User: What is the starting design, and how does it sit on its target?

The target, a bacterial DUF6876 domain-containing protein: MTPEAKAAYIQGELRNYCGTETWFRHQLFRKYLYTEGVQFLAEEAGAYWLLEKILSNQILPELKDEGFQLWKLTVDEDKKATLTCDNGNGEVIYTETIDYTDFPLQKITFYFTDGVLLLPSEY

The starting minibinder, 68 residues long: NLLDLINRLLREFYEKSKKYSYYGAYPIDLTREEVEMLIQNDIGVYKDPETGKFYMIDSNGKLWEIIQ

A model of the two together, with the target as the first chain:
């Protein structure tokens, strides 16, 4: 499957995740859950590392007490990526650059609230 | 500190996984203090009740035996 076809497949399927009936507990960071849509993304995009980055950082002072977090990964043409979190009010409270990723989409957004990582479409 | 421990664990999981193609648990060295810190923060440390040994499971489902 070409990278473009894989991206189109994933983006097309993500539109089907409008809510979740099943939550999954993260095996390492057991305080936290993720939705069916997030599981699909993690499996199909090989992105469990991204879940790890988001969840491992929840102990940071700037993140641990935020009730709503909007996480965004953007990937440029050079396979470099930027991971940001804002508080839902436009204030960026976390930024990390990633030197290389083969993540198949140019961007993805997650919400994190009440200990649950979810897609915006599932909110 | 906890963040440094977590980052070291994730790096070790990544690096050792590249070296081994073996089905059993991979070893990871953690002190008693480090294990207690992980447990206190609900980070996935599991105990085998038959052997008393401690394990972790990484995001790829790979099993890691804690060596103290």
């Amino acid at each position: 499957m070409t990278p473009e076809a894989k991206a189109a497949y994933i983006q097309g399927e993500l539109r089907n995740y409008c809510g979740t009936e099943t939550w999954f507990r993260h095996q390492l960071f057991r305080k936290y859950l993720y939705t069916e849509g997030v599981q699909f993304l993690a499996e199909e995009a090989g992105a469990y590392w991204l879940l790890e980055k988001i969840l491992s950082n929840q102990i940071l002072p700037e993140l641990k007490d935020e009730g709503f977090q909007l996480w965004k990964l953007t990937v440029d043409e050079d396979k470099k990526a930027t991971l940001t979190c804002d508080n839902g009010n436009g204030e960026v409270i976390y930024t990390e650059t990633i030197d290389y990723t083969d993540f198949p989409l140019q961007k993805i957004t997650f919400y994190f609230t009440d200990g649950v990582l979810l897609l915006p479409s599932e909110y | 500190n906890l963040l440094d421990l977590i980052n070291r664990l994730l790096r070790e999981f990544y690096e050792k996984s590249k070296k081994y193609s073996y089905y059993g648990a991979y070893p990871i060295d953690l002190t008693r203090e480090e294990v207690e810190m992980l447990i206190q923060n609900d980070i996935g440390v599991y105990k085998d009740p038959e052997t008393g040994k401690f394990y972790m499971i990484d995001s790829n489902g790979k099993l890691w035996e804690i060596i103290q």

Advisor: The binder's first helix lays L2 against target I59, L3 against I59 and L60, I6 against F29, and L10 against E52. In a binder loop, D42 and G44 form backbone hydrogen bonds with target R30 and L28. D42 also makes a salt bridge to R30 and touches K31, while I43 rests on L28. Binder Y46 hydrogen-bonds to the target's Q27 backbone, and S59 meets target Y48 and E52, hydrogen-bonding to the latter.

These structures, and every effect on binding described here, are computed predictions rather than measurements.

User: What does F13Y do to the binder?

Advisor: It is strongly disfavored by the calculation. F13 only grazes target L28, yet with tyrosine no reliable pose emerges. The added hydroxyl may be hard to accommodate, but that slight contact doesn't explain so large an effect.

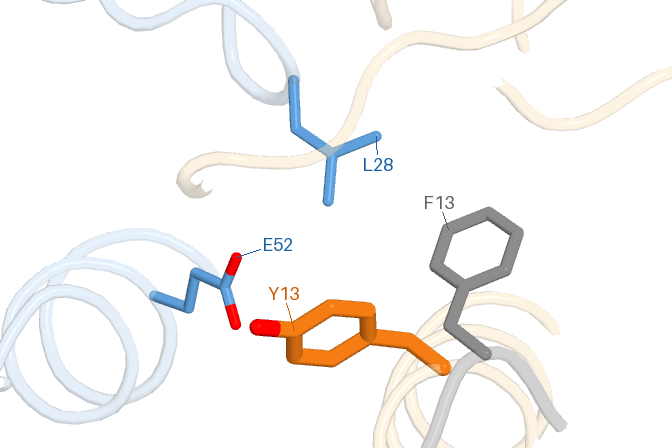
F13Y near target L28 and E52, with the old side chain gray, the new one orange and target residues blue. Dashes in these pictures mark polar contacts in a single prediction; only those that persist from model to model count as bonds in the text.

User: What about G44Y with Y46F?

Advisor: This mutant is far inferior to the start by the score. G44 bonds to target L28 and Y46 to Q27, but the mutant cannot be placed with confidence. Either the added ring or the missing hydroxyl could be responsible.

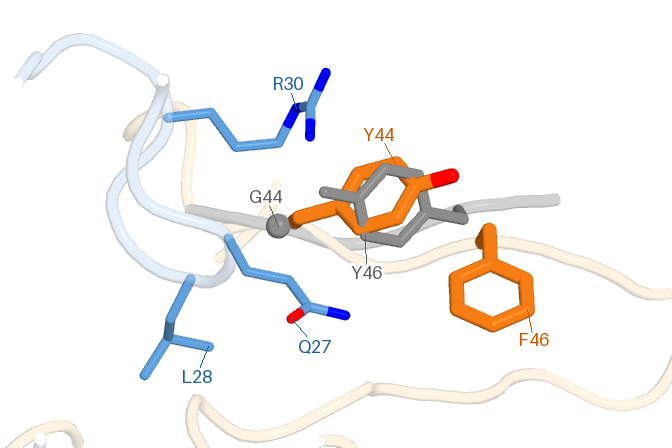
G44Y and Y46F with target Q27, L28 and R30.

User: And G44Q with K62R?

Advisor: The calculation favors the pair, which becomes the running best. Q44 keeps the backbone bond to target L28 and adds packing and a hydrogen bond with R30, whose guanidinium group suits an amide partner. Nearby contacts shift, with binder I57 now touching target Q27 and I43 leaving L28. Position 62 has no lasting target contact either way, so Q44 is the likelier cause, though it isn't tested alone.

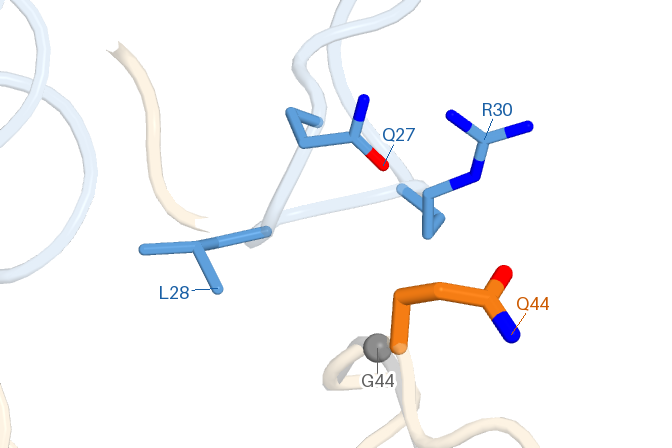
G44Q with target Q27, L28 and R30.

User: How does I43V with S59N fare?

Advisor: By the score, it is far inferior to the running best. V43 still touches target F29, but N59 keeps only Y48, losing serine's packing and hydrogen bond with E52. Binder D42 also loses its backbone bond to R30 and its contact with K31. Either change could be loosening the interface.

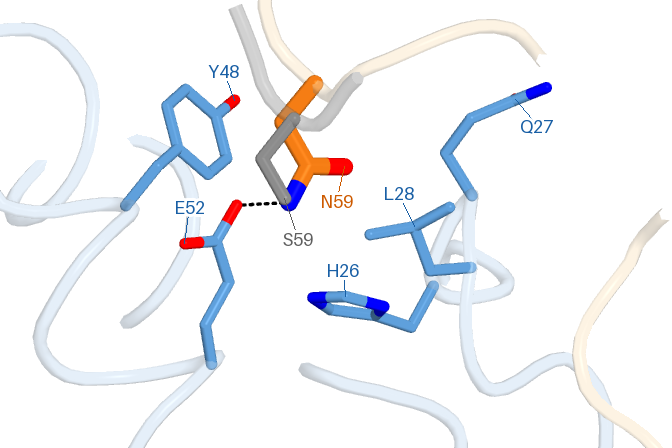
S59N with target H26, Q27, L28, Y48 and E52.

User: What happens with N7R?

Advisor: It is superior by the score and is carried forward. N7 has no steady partner, whereas R7 hydrogen-bonds to target N57. Arginine's longer reach probably lets it span the gap.

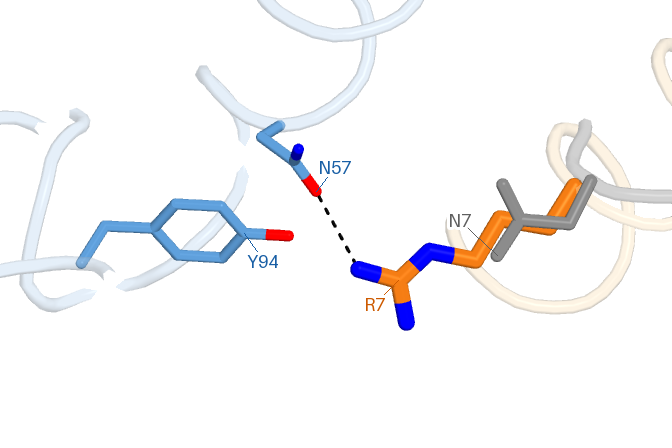
N7R with target N57 and Y94.

User: And L9V with S59V?

Advisor: This mutant is disfavored by the calculation. Neither residue at 9 holds a target contact. V59 rests on target E52 but gives up serine's hydrogen bond and its contact with Y48, while binder I43 replaces F13 against L28. The cost could come from those losses or from shortening L9 within the binder's helix.

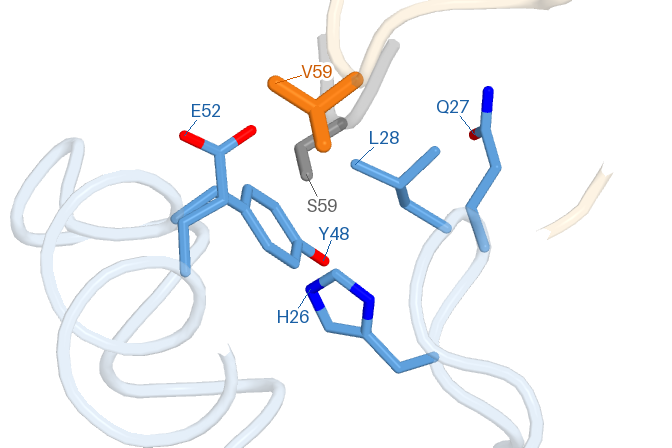
S59V with target H26, Q27, L28, Y48 and E52.

User: What about L10I with F13H?

Advisor: The calculation disfavors it heavily. In the running best, L10 lies against target E52 and F13 against L28; the mutant has no dependable pose. Isoleucine branches close to the helix backbone and histidine is more polar than phenylalanine, so either might disturb the packing.

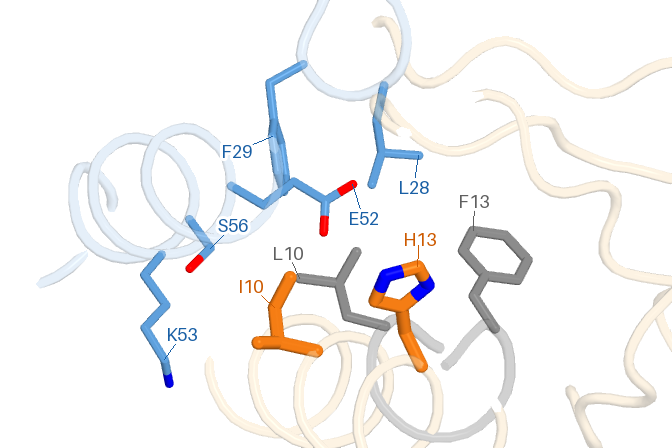
L10I and F13H with target L28, F29, E52, K53 and S56.

User: How about Q44Y with I57K?

Advisor: The result is far inferior by the score. Y44 retains the backbone bond to target L28 and lies against R30, but loses the hydrogen bond to it. K57 only brushes Q27 and L28, where isoleucine sits against Q27. Both losses plausibly matter, despite a new bond from binder S59 to target H26.

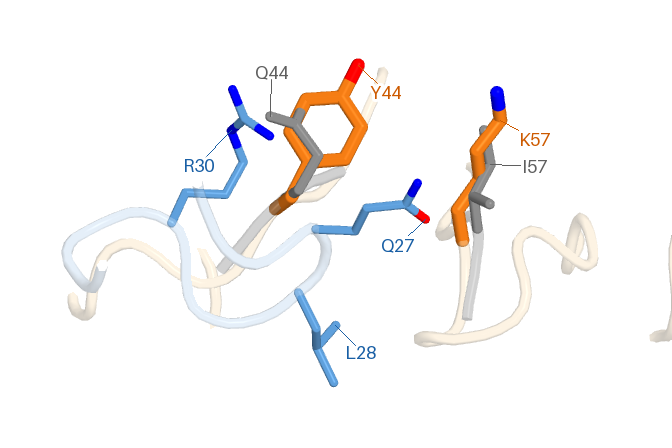
Q44Y and I57K with target Q27, L28 and R30.

User: And Y14R with S59V?

Advisor: This combination is favored by the calculation and becomes the running best. V59 now packs against both target Y48 and E52, as suits a small nonpolar group beside a ring and a glutamate's carbon chain. Binder I43 and Q44 settle against L28, and the I57 backbone bonds to Q27, although the R7 and Y46 hydrogen bonds and F13's packing drop out.

Position 14 has no steady target contact before or after. Since S59V also appears in a disfavored mutant, its partner change seems to matter, and valine alone can't take the credit.

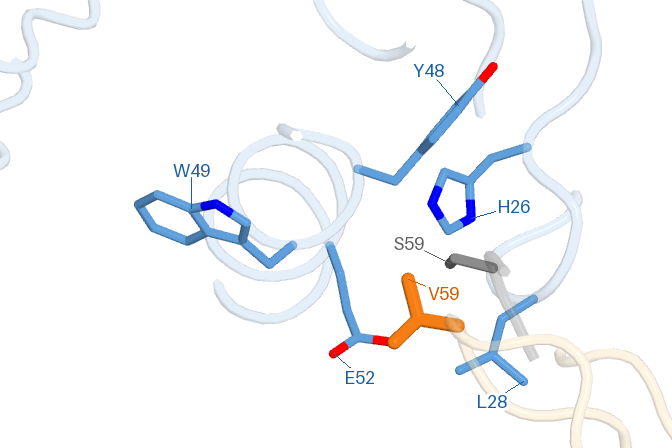
S59V with target H26, L28, Y48, W49 and E52.

User: What do I6M and V59G do together?

Advisor: They are sharply disfavored by the calculation. I6 covers target F29 and V59 meets Y48 and E52, but the mutant yields no trustworthy pose. Glycine removes a side chain and methionine is more flexible than isoleucine, so either patch may suffer.

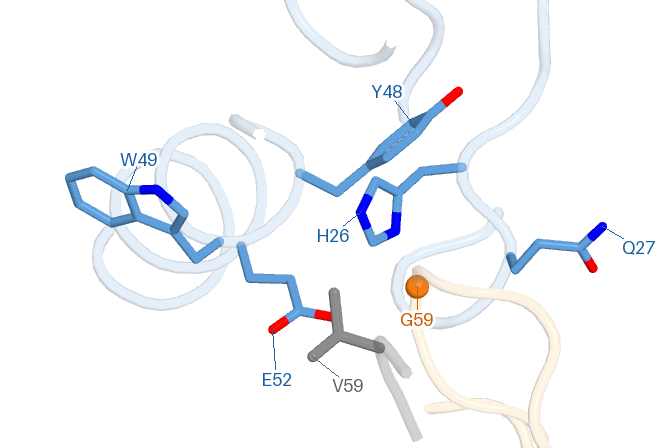
V59G with target H26, Q27, Y48, W49 and E52.

User: What about D42E?

Advisor: Glutamate is inferior by the score. It preserves the backbone bond to target R30 and the contact with K31, but no longer packs against R30. With the charge unchanged, the shorter aspartate apparently fits better.

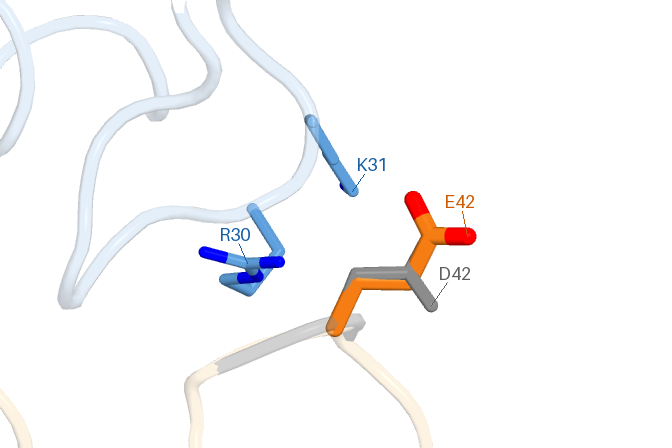
D42E with target R30 and K31.

User: And L3Y with I57Y?

Advisor: The calculation disfavors this pair by a wide margin. Y3 touches target I59 and L60, just as leucine does, while Y57 loses the backbone bond to Q27 and merely skims Q27 and L28. That suggests a poor fit at 57, without clearing Y3.

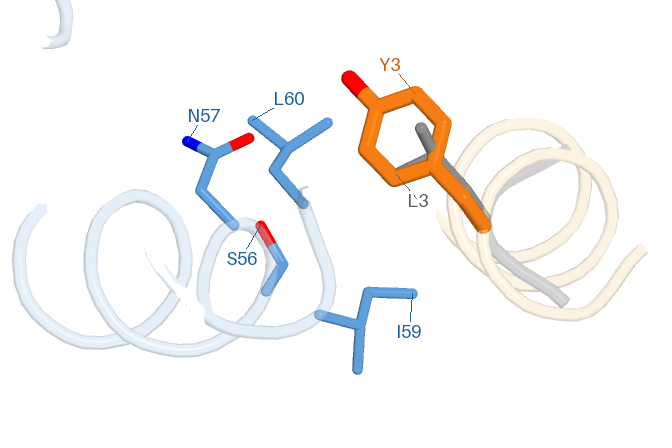
L3Y with target S56, N57, I59 and L60.

User: How does L10I with V59I compare?

Advisor: By the score, it is inferior to the running best. I10 keeps leucine's contact with target E52. Binder I59 stays on E52 but trades Y48 for W49, and binder I6 gains a contact with target I59. These modest shifts don't show which change is costly.

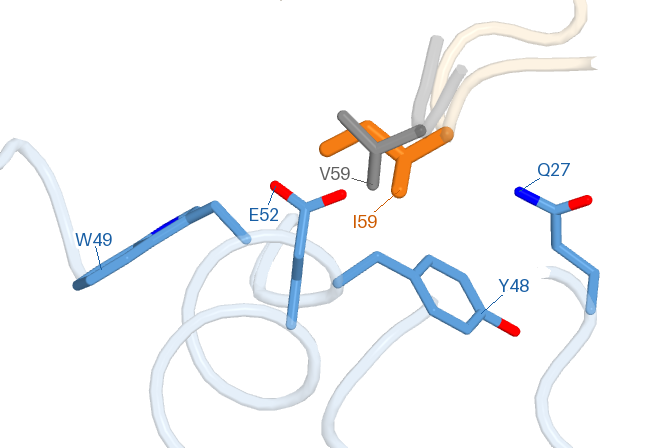
V59I with target Q27, Y48, W49 and E52.

User: What about L3A with R7A?

Advisor: That mutant is strongly disfavored by the calculation. L3 lies against target I59 and L60, while R7 by now only brushes N57 and L60; with both trimmed, the pose becomes uncertain. Lost hydrophobic packing at 3 is a plausible cause, though R7 may contribute.

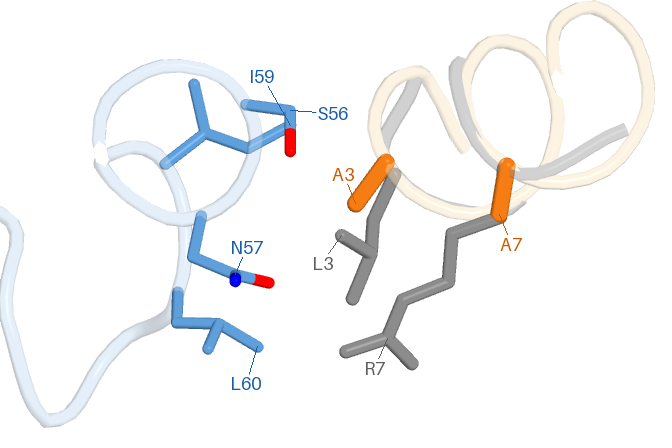
L3A and R7A, laid onto the earlier design's pose, with target S56, N57, I59 and L60.

User: And Q44M?

Advisor: Methionine is far inferior by the score. It keeps the backbone bond to target L28 and the packing on L28 and R30, but loses the hydrogen bond to R30. Binder R7 regains its bond to N57, evidently without compensating. This lone change suggests that glutamine's amide matters beyond filling space.

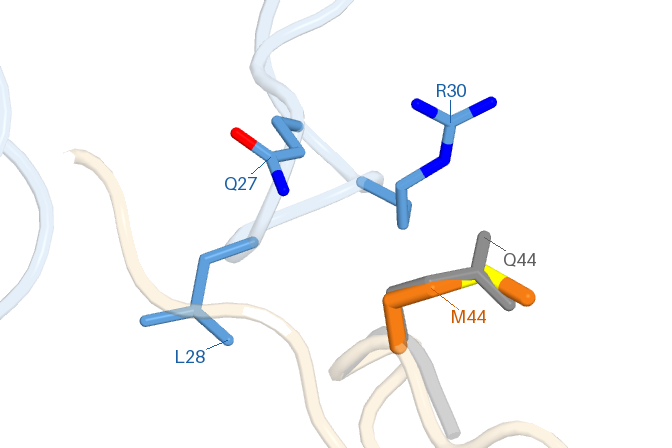
Q44M with target Q27, L28 and R30.

User: What does I43Y do?

Advisor: It is heavily disfavored by the calculation. I43 nestles against target L28 and F29, whereas tyrosine leaves no credible pose. Its large, polar-tipped ring probably doesn't fit that hydrophobic spot.

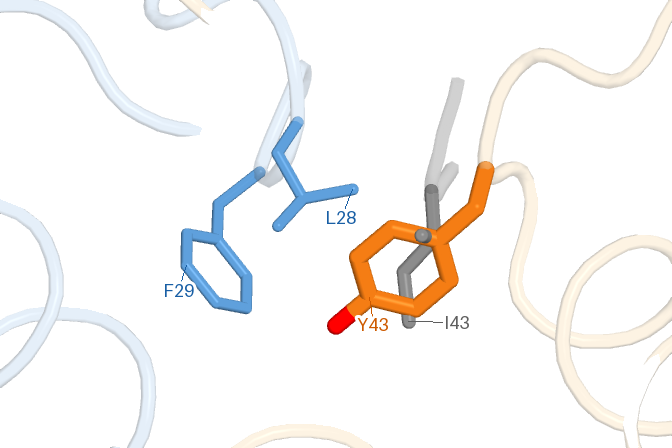
I43Y with target L28 and F29.

User: Which design is best overall, and what does this target want?

Advisor: The best carries N7R, Y14R, G44Q, S59V and K62R. It is far superior to the start by the score, with a confidently predicted interface.

Its sequence: NLLDLIRRLLREFREKSKKYSYYGAYPIDLTREEVEMLIQNDIQVYKDPETGKFYMIDVNGRLWEIIQ

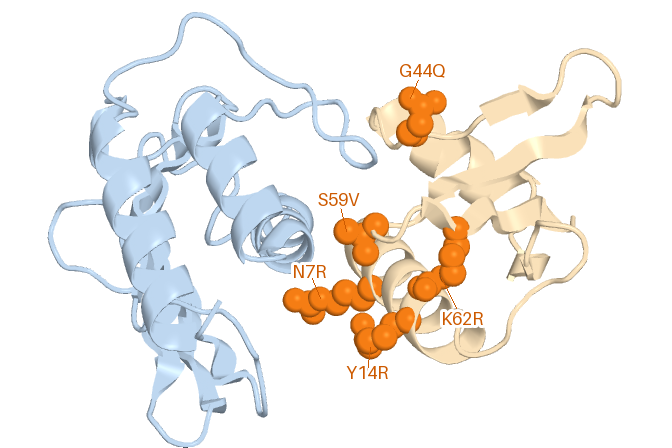
The final complex, target pale blue and binder pale orange, with side chains that differ from the start as orange spheres.

The predictions favor a binder loop held by backbone hydrogen bonds to target L28 and R30, with short, acidic D42 beside R30 and K31, aliphatic I43 against L28 and F29, and the Q44 amide bonding to R30. On the binder's helix, they favor hydrophobic L2, L3, I6 and L10 along target I59, L60, F29 and E52, plus a long arginine at 7 near N57, although its bond comes and goes. Binder I57 bonds to Q27 through its backbone, and a compact residue at 59 meets Y48 and E52.

Single changes argue against tyrosine at 13 or 43, glutamate at 42 and methionine at 44. Paired changes suggest, less firmly, avoiding tyrosine at 44, lysine or tyrosine at 57, isoleucine at 10, and stripping the side chains at 3, 7 or 59.